A nanobody against an alpha-L-rhamnosidase C-terminal domain-containing protein from Streptomyces

The target sequence, which may be one domain of the protein: MNQTAESVGYRQLEIAPAVVGDLSHASGSYRTPQGVVSSAWNKDDRGRLTLKVGVPVGSTALVRVPADPQDHVTAHGSSRPTSEGRTADTANYRVGAGRYTFTVG

The starting nanobody: QVQLQESGGGLVQAGGSLRLSCAASGSISSALFLGWYRQAPGKLRELVAAIIFGGGIKYADSVKGRFTISRDNAKNTVYLQMNSLKAEDTAVYYCNAVLARRGRVHDYWGQGTQVTVSS

Structure prediction before any mutation:
């Protein structure tokens, strides 16, 4: 796998009527022949997106970060992510093996 | 700002099938989370199935092997195919989308569609 992170996703939910509200994070992972690909996102207290991606040794990935054209995106990690342009609703980065963090806003 | 509208619910006999649709008024192609929840009277709302950013898919244990979540980005629509329905699947089913808009994360919910499974 070297284009998009894929995972068997899950989340832990609080089980009570008063806790049913906005989702603030989710994470998932996916086993490939090269190892585990992971993704996780969270919303901070200002509502900003942080996205974390793990890419196994021997793999590359294209990460399509949700972002409007004028959003500022910070991208960093185990190696320098390479910007591959934007669409109307994503900022695209190519990354090699390692762990990466993207912040939008 | 984004509106979600469920459809496809109804009355069905146990063992039967239904396909729920959730049409979004805006793009869902970069969604952080697309999910179906359900709530039976007197019970807590529970996650049934979800597509998570990166393509991960999760199902509640009670529906694995019987339900399939999918999406059609060109139609901004999320689906829930429900097979081998049981009386315990009776609930109002809600669509949920978590999107990043203008640098912020937002939750959107539909108003729900009733699924009733008769024995």
């Amino acid at each position: 796998m070297n284009q998009t992170a894929e995972s068997v996703g899950y989340r832990q939910l609080e089980i009570a009527p008063a806790v049913v509200g906005d989702l603030s994070h989710a994470s998932g992972s996916y086993r490939t022949p090269q190892g585990v690909v992971s993704s996780a996102w969270n919303k901070d207290d200002r509502g900003r997106l942080t996205l974390k991606v793990g890419v196994p040794v021997g793999s590359t990935a294209l990460v399509r970060v949700p972002a409007d054209p004028q959003d500022h995106v910070t991208a960093h990690g185990s190696s320098r992510p390479t910007s591959e342009g934007r669409t109307a609703d994503t900022a695209n980065y190519r990354v090699g093996a390692g762990r990466y963090t993207f912040t939008v806003g | 700002q984004v509106q979600l509208q469920e459809s496809g619910g109804g009355l069905v006999q146990a063992g039967g099938s239904l396909r729920l649709s959730c049409a979004a008024s805006g793009s869902i192609s970069s969604a952080l989370f697309l999910g179906w929840y359900r709530q039976a009277p007197g019970k807590l709302r529970e996650l049934v199935a979800a597509i998570i950013f990166g393509g991960g898919i999760k199902y509640a244990d009670s529906v694995k092997g019987r339900f399939t979540i999918s999406r059609d980005n060109a139609k901004n629509t999320v689906y829930l195919q429900m097979n081998s329905l049981k009386a315990e699947d009776t609930a109002v089913y809600y669509c949920n989308a978590v999107l990043a808009r203008r640098g912020r994360v937002h939750d959107y919910w539909g108003q729900g569609t009733q699924v009733t499974v008769s024995s």

The site was a patch of strands and loops. Its nonpolar side chains included the target's Leu23, Trp41, Leu49, Leu51 and Pro66, and its charged ones Asp22, Lys43, Arg48, Arg64, Asp68, Asp71 and Asp89. The nanobody met it with all three of its binding loops, CDR1, CDR2 and CDR3. Residues are numbered sequentially along each chain, not by an antibody scheme.

Every structure and every verdict on binding here came from computation, not from experiment. Each variant carried one substitution and was compared with the reference, the best design up to that point, which was initially the starting nanobody.

We begin in CDR1, where Phe33 to Tyr was predicted to be tolerated. Phenylalanine lay against the target's Leu23, and tyrosine kept that contact while also reaching Ala26. The shared aromatic ring probably did the useful work, and the added hydroxyl brought no evident gain, so Phe33 stayed.

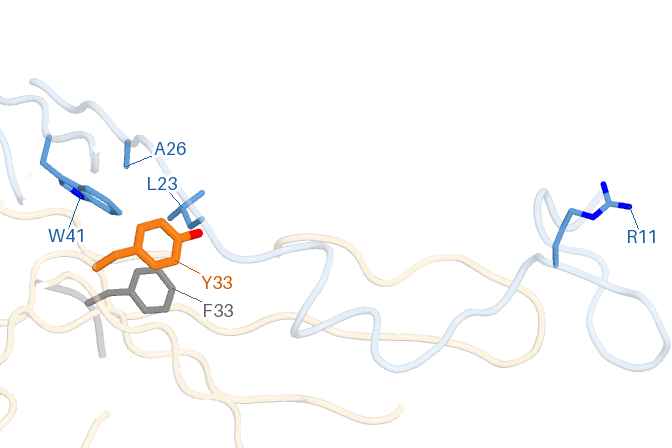
Phe33 to Tyr near the target's Leu23, Ala26 and Trp41, with the old side chain gray, the new one orange and target residues blue. In every panel, a dashed line is a polar contact in that particular model; the text follows the consensus of the predictions, so the two can differ.

In the same loop, Ser30 to Tyr was predicted to leave binding about unchanged. The serine had touched the target's Pro66 and hydrogen-bonded to both the side chain and backbone of Asp89. Tyrosine instead lay against Arg64, Asp89 and Thr90, while the nanobody's Ser27 lost its bond to Asp89 and its Phe53 lost touch with Arg64. New packing may have roughly repaid those losses. The reference kept its serine.

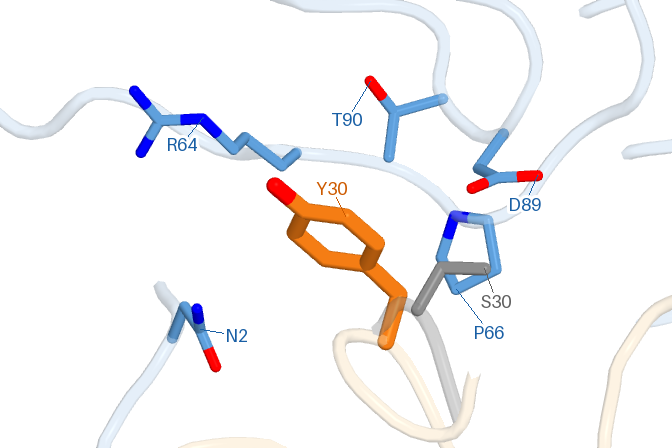
Ser30 to Tyr beside the target's Arg64, Pro66, Asp89 and Thr90.

Val98 to Pro, in CDR3, was predicted to be severely damaging. Valine had rested on the target's Leu23 and Trp41, but the proline variant could not be placed reliably on the target. Proline restricts the backbone and lacks an amide hydrogen, so it may have disturbed the base of the loop.

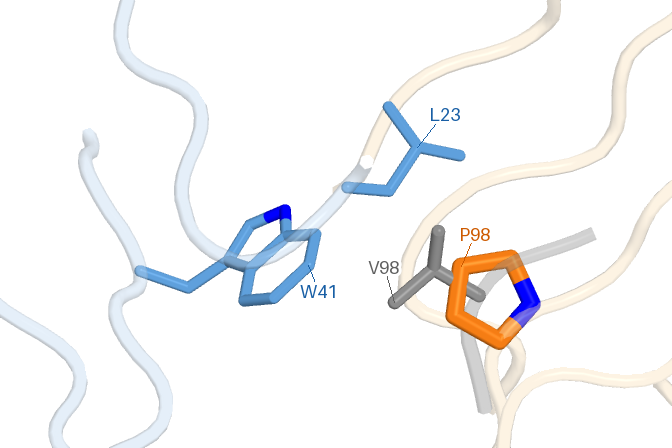
Val98 to Pro with the target's Leu23 and Trp41.

Val98 to Leu was predicted to impair binding. Leucine still touched Leu23 and Trp41, but the nanobody moved. Its Trp109 gained contact with the target's Gly21, while its Asp107 lost contact with Asp22 and a hydrogen bond to the Leu23 backbone. Being nonpolar was apparently not enough here, and the compact, branched shape of valine seemed to fit best. Val98 remained.

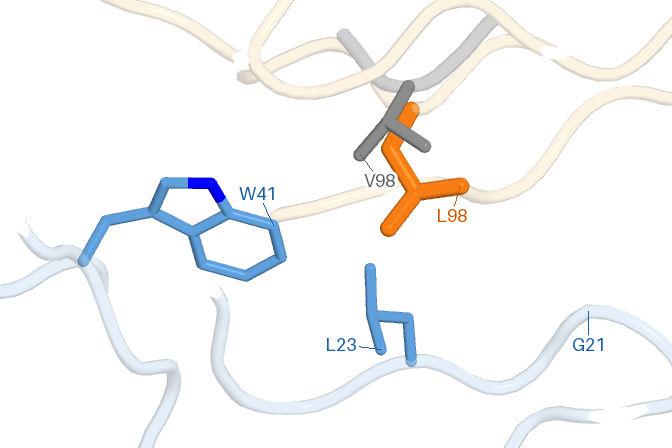
Val98 to Leu with the target's Gly21, Leu23 and Trp41.

Further along CDR3, Arg104 to Lys was predicted to be tolerated. Arginine hydrogen-bonded to the backbone of the target's Arg46 and lay along Gly47 and Arg48, close to the latter's positive charge. Lysine kept the bond and the packing in a shifted pose, without that close approach of like charges. Either long, basic side chain seemed to serve, and the reference was unchanged.

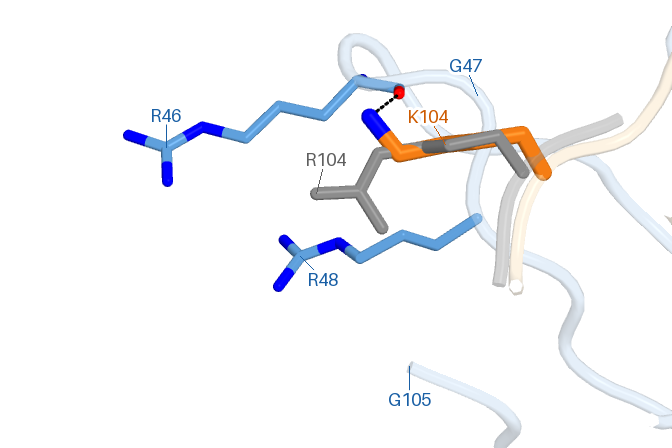
Arg104 to Lys beside the target's Arg46, Gly47 and Arg48.

In CDR2, Gly55 to Gln was predicted to be damaging. The glycine had no consistent contact with the target, and the variant had no dependable binding mode, so contacts did not explain the result. Perhaps the turn needed glycine's flexibility, or lacked room for a long side chain.

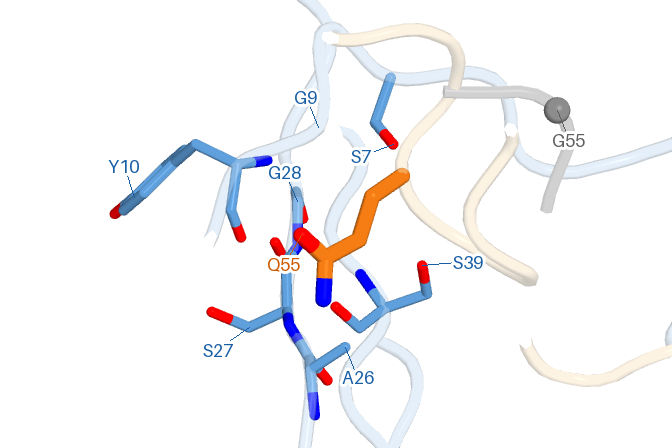
Gly55 to Gln, laid onto the reference pose, near the target's Tyr10, Ser27, Gly28 and Ser39.

Arg101 to Leu, back in CDR3, was predicted to impair binding greatly. Arginine only grazed the target's Asp68, yet with leucine the modelled placement became uncertain. So faint a contact hardly accounted for the loss, although a positive charge near this acidic loop may have helped at longer range.

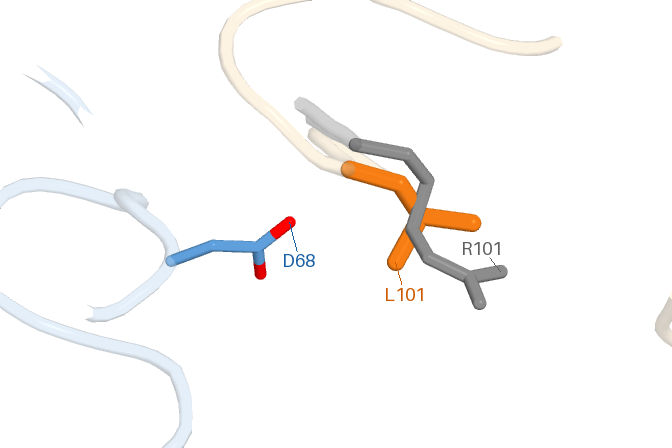
Arg101 to Leu near the target's Asp68.

For Val105 to Leu, the prediction was impaired binding. This CDR3 valine nestled against the target's Trp41, Lys43 and Leu49, and its backbone hydrogen-bonded to that of Gly47. The leucine variant gave no convincing complex. A longer side chain may have been hard to fit while the two backbones stayed paired.

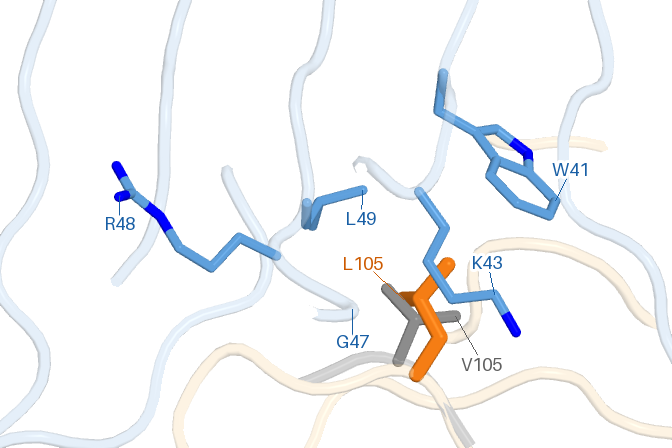
Val105 to Leu among the target's Trp41, Lys43, Gly47 and Leu49.

Val105 to Ile was also predicted to be damaging. Isoleucine kept the same packing partners and the backbone bond to Gly47, so the contacts offered no explanation. Both replacements were larger than valine by one carbon, which suggested a snug space. Val105 was retained.

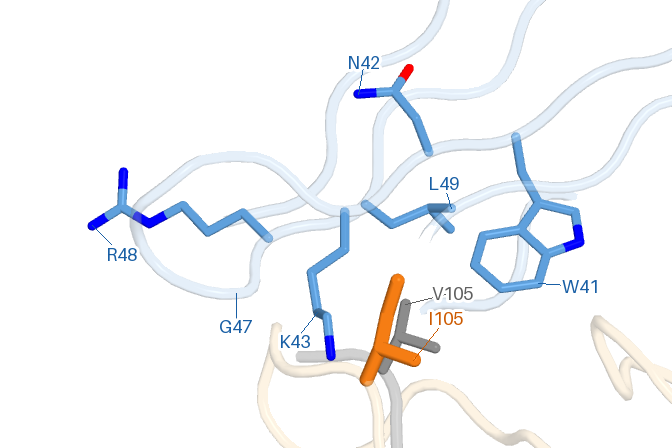
Val105 to Ile among the target's Trp41, Lys43, Gly47 and Leu49.

Gly54 to Ala, in CDR2, was predicted to have little effect. Glycine skimmed the target's Ser39, and alanine, in a shifted pose, skimmed both Ser39 and Tyr30. There appeared to be room for a methyl group but little for it to grip, and the glycine stayed.

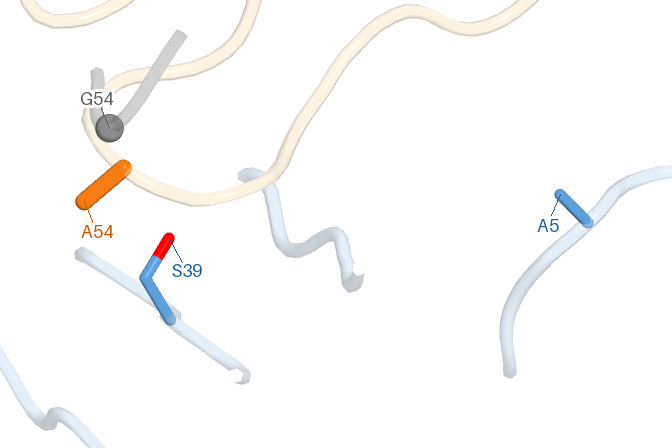
Gly54 to Ala near the target's Ala5 and Ser39.

Arg104 to Asp was predicted to be highly damaging. An acid might have been expected to suit the target's nearby Arg48, but no reliable complex emerged. Arginine and lysine could both lie along Gly47 and Arg48 and donate a hydrogen bond to the Arg46 backbone. Aspartate is short and its side chain cannot donate that bond, which probably mattered more than an opposite charge.

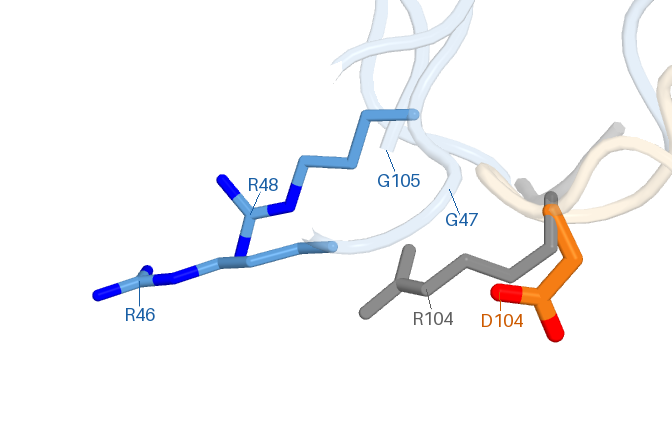
Arg104 to Asp, laid onto the reference pose, beside the target's Arg46, Gly47 and Arg48.

Near the end of CDR3, Asp107 to Leu was predicted to be tolerated. Aspartate hydrogen-bonded to the backbone of the target's Leu23 but also pressed against the like-charged Asp22. Leucine gave up both and touched Gly21 instead. Relief from repulsion may have offset the lost bond, and the substitution was not adopted.

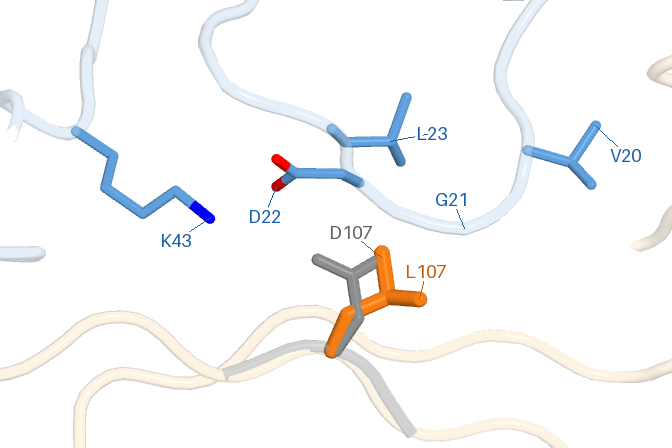
Asp107 to Leu near the target's Gly21, Asp22, Leu23 and Lys43.

Gly103 to Ile was predicted to impair binding severely. The backbone of this CDR3 glycine hydrogen-bonded to the target's Asp71, whereas the isoleucine variant found no trustworthy position. A bulky, branched residue plausibly crowded the target or prevented the turn that presented that backbone.

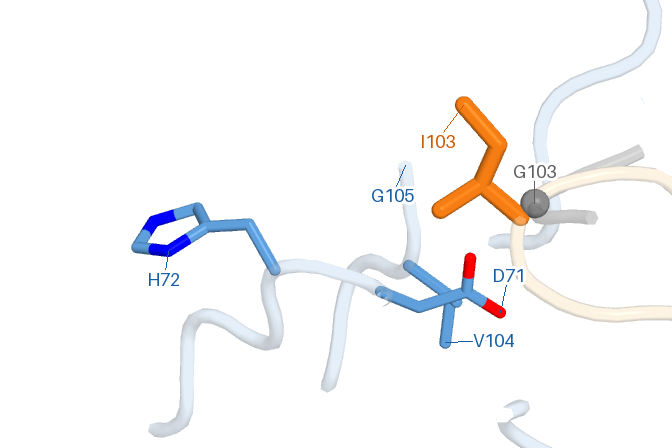
Gly103 to Ile, laid onto the reference pose, near the target's Asp71, His72 and Val104.

Gly56 to Ala, in CDR2, was predicted to improve binding. Glycine had made no lasting contact, while alanine settled against the target's Gly28, although the nanobody's Ser30 lost its bond to the Asp89 backbone. A glycine in a strand leaves its backbone exposed, and the methyl group probably filled the gap above it, perhaps also steadying the nanobody loop. This variant became the reference.

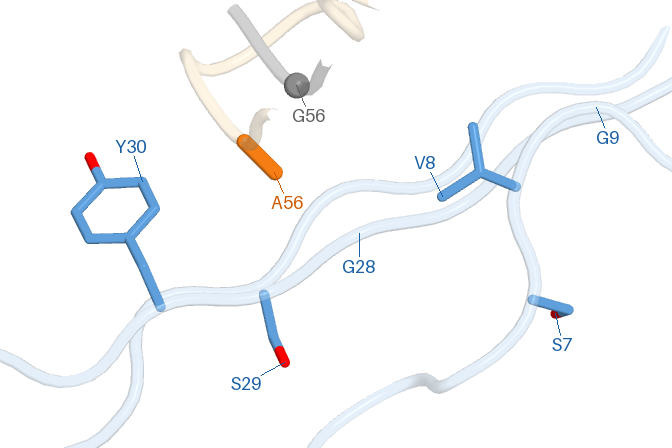
Gly56 to Ala near the target's Gly28, Ser29 and Tyr30.

With Ala56 in place, Ala100 to Gly was predicted to be neutral. In this reference, the CDR3 alanine only brushed the target's Leu49 and Pro66, and glycine brushed Pro66 alone. Elsewhere, the nanobody's Asp107 gained a bond to the Asp22 backbone and its Trp109 met Gly21. The methyl group seemed to contribute little, and the reference stood.

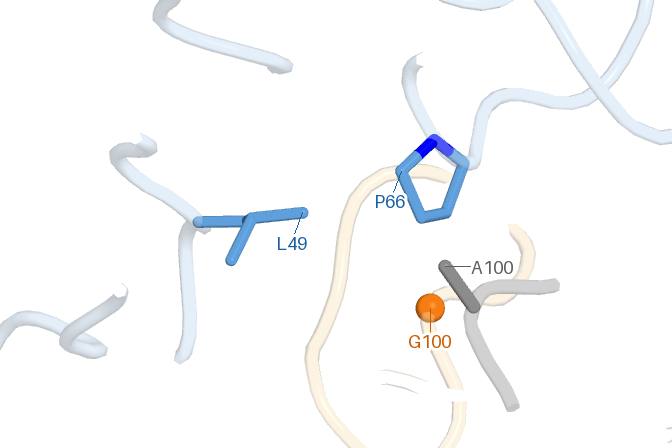
Ala100 to Gly near the target's Leu49 and Pro66.

Gly54 to Glu was predicted to be very damaging. Glycine had lightly touched the target's Tyr30 and Ser39, and with glutamate the binding mode could not be established. Since alanine had been accepted earlier, the likely difficulty was the greater size or the charge, and this variant could not separate the two.

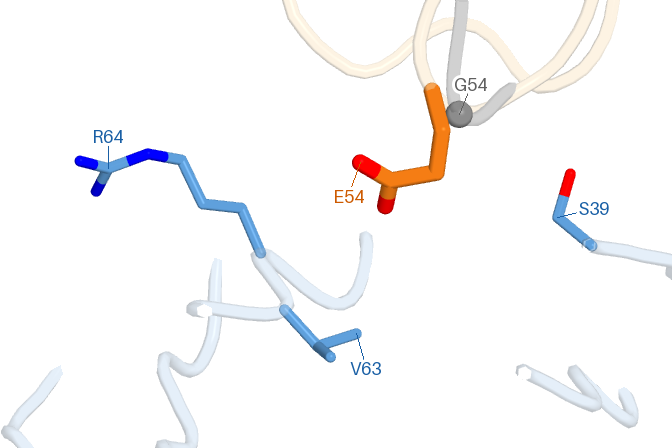
Gly54 to Glu, laid onto the reference pose, near the target's Ser39, Val63 and Arg64.

Also in CDR2, Lys58 to Val was predicted to impair binding. Lysine had lain against the target's Val8, whereas valine touched Leu13. The nanobody's Ser30 gained hydrogen bonds to Asp89, but its Ile52, Ala56 and Val105 lost their contacts with the target's Ser27, Gly28 and Trp41, respectively. That scattered loss of packing probably outweighed the gains, and Lys58 was kept.

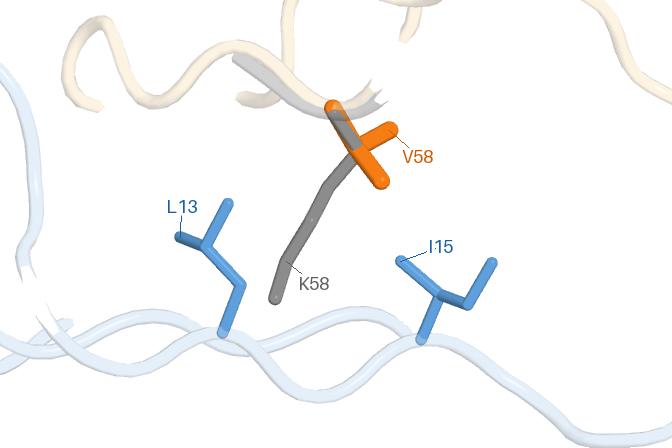
Lys58 to Val, with the old binder laid onto the new pose, near the target's Leu13 and Ile15.

In CDR1, Leu32 to Trp was predicted to impair binding drastically. Leucine sat among the target's Trp41, Leu49 and Pro66, with a backbone hydrogen bond to Trp41. The tryptophan variant yielded no credible arrangement. Its large, rigid ring most likely overfilled a space that leucine already occupied well.

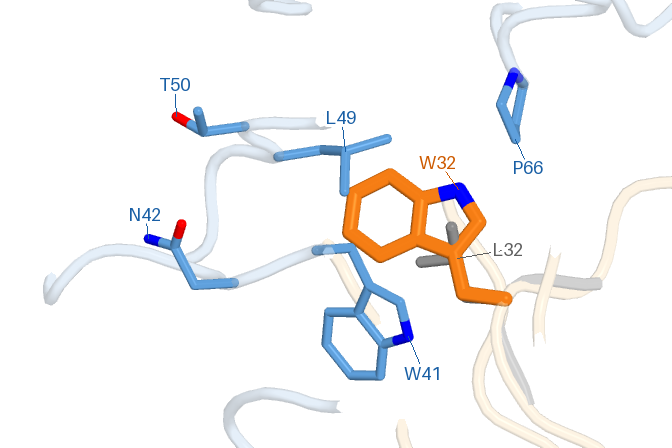
Leu32 to Trp, laid onto the reference pose, among the target's Trp41, Leu49 and Pro66.

Ala100 to Leu was predicted to be advantageous. Where alanine had only brushed the target's Leu49 and Pro66, leucine packed against both and reached Ala67 and Val104. The pose shifted, and the nanobody's Ser30 again hydrogen-bonded to the side chain and backbone of Asp89. Taken with the neutral glycine variant, this suggested a nonpolar hollow that alanine was too small to fill. The leucine variant became the reference.

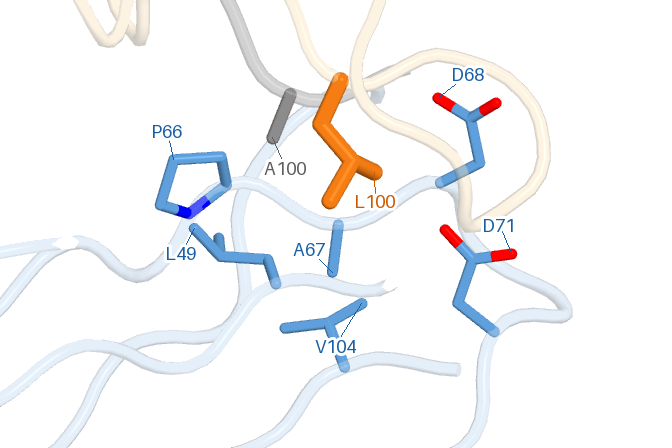
Ala100 to Leu among the target's Leu49, Pro66, Ala67 and Val104.

The best design overall therefore combined Gly56 to Ala with Ala100 to Leu. It was predicted to bind far better than the starting nanobody, with moderate confidence in the modelled interface.

Its sequence: QVQLQESGGGLVQAGGSLRLSCAASGSISSALFLGWYRQAPGKLRELVAAIIFGGAIKYADSVKGRFTISRDNAKNTVYLQMNSLKAEDTAVYYCNAVLLRRGRVHDYWGQGTQVTVSS

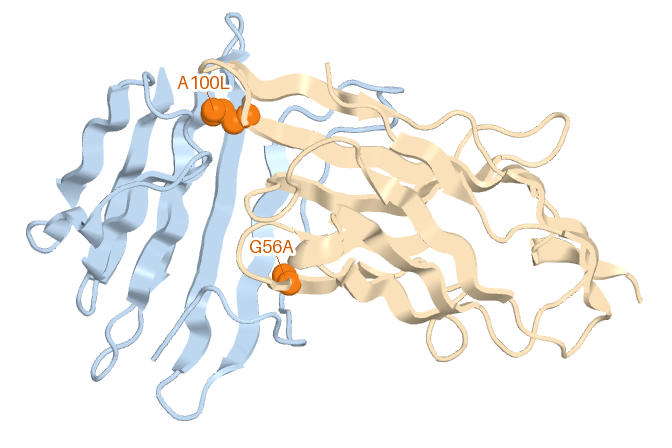
The final complex, with the target pale blue, the nanobody pale orange and the side chains that differ from the start as orange spheres.

So what did this target want? The predictions favored closely fitted nonpolar side chains on its Leu23, Trp41, Leu49 and Pro66. On the nanobody, that meant leucine at 32 and 100, valine at 98 and 105, and an aromatic ring at 33. Phe53, which was never varied, extended this packing to the target's Leu51 and Arg64. Added bulk was rewarded where it seemed to fill a gap, as with Leu100 and with Ala56 against the target's Gly28.

Around that core, the favored design had serines at 27, 29 and 30 bonding to the target's Asp89, and backbone bonds from Leu32, Phe53, Arg102, Gly103 and Val105. The predictions preferred a long, basic side chain at 104, arginine at 101, lysine at 58, glycine at 55 and 103, and a small residue at 54. Positions 30 and 107 were more forgiving, although Asp107 formed a salt bridge with the target's Lys43 in the final model. The changes to avoid, on these predictions, were enlarging the already fitted residues at 32, 98 and 105, putting proline at 98, placing an acid at 54 or 104, trading Arg101 or Lys58 for a nonpolar residue, and adding sizeable side chains at 55 or 103.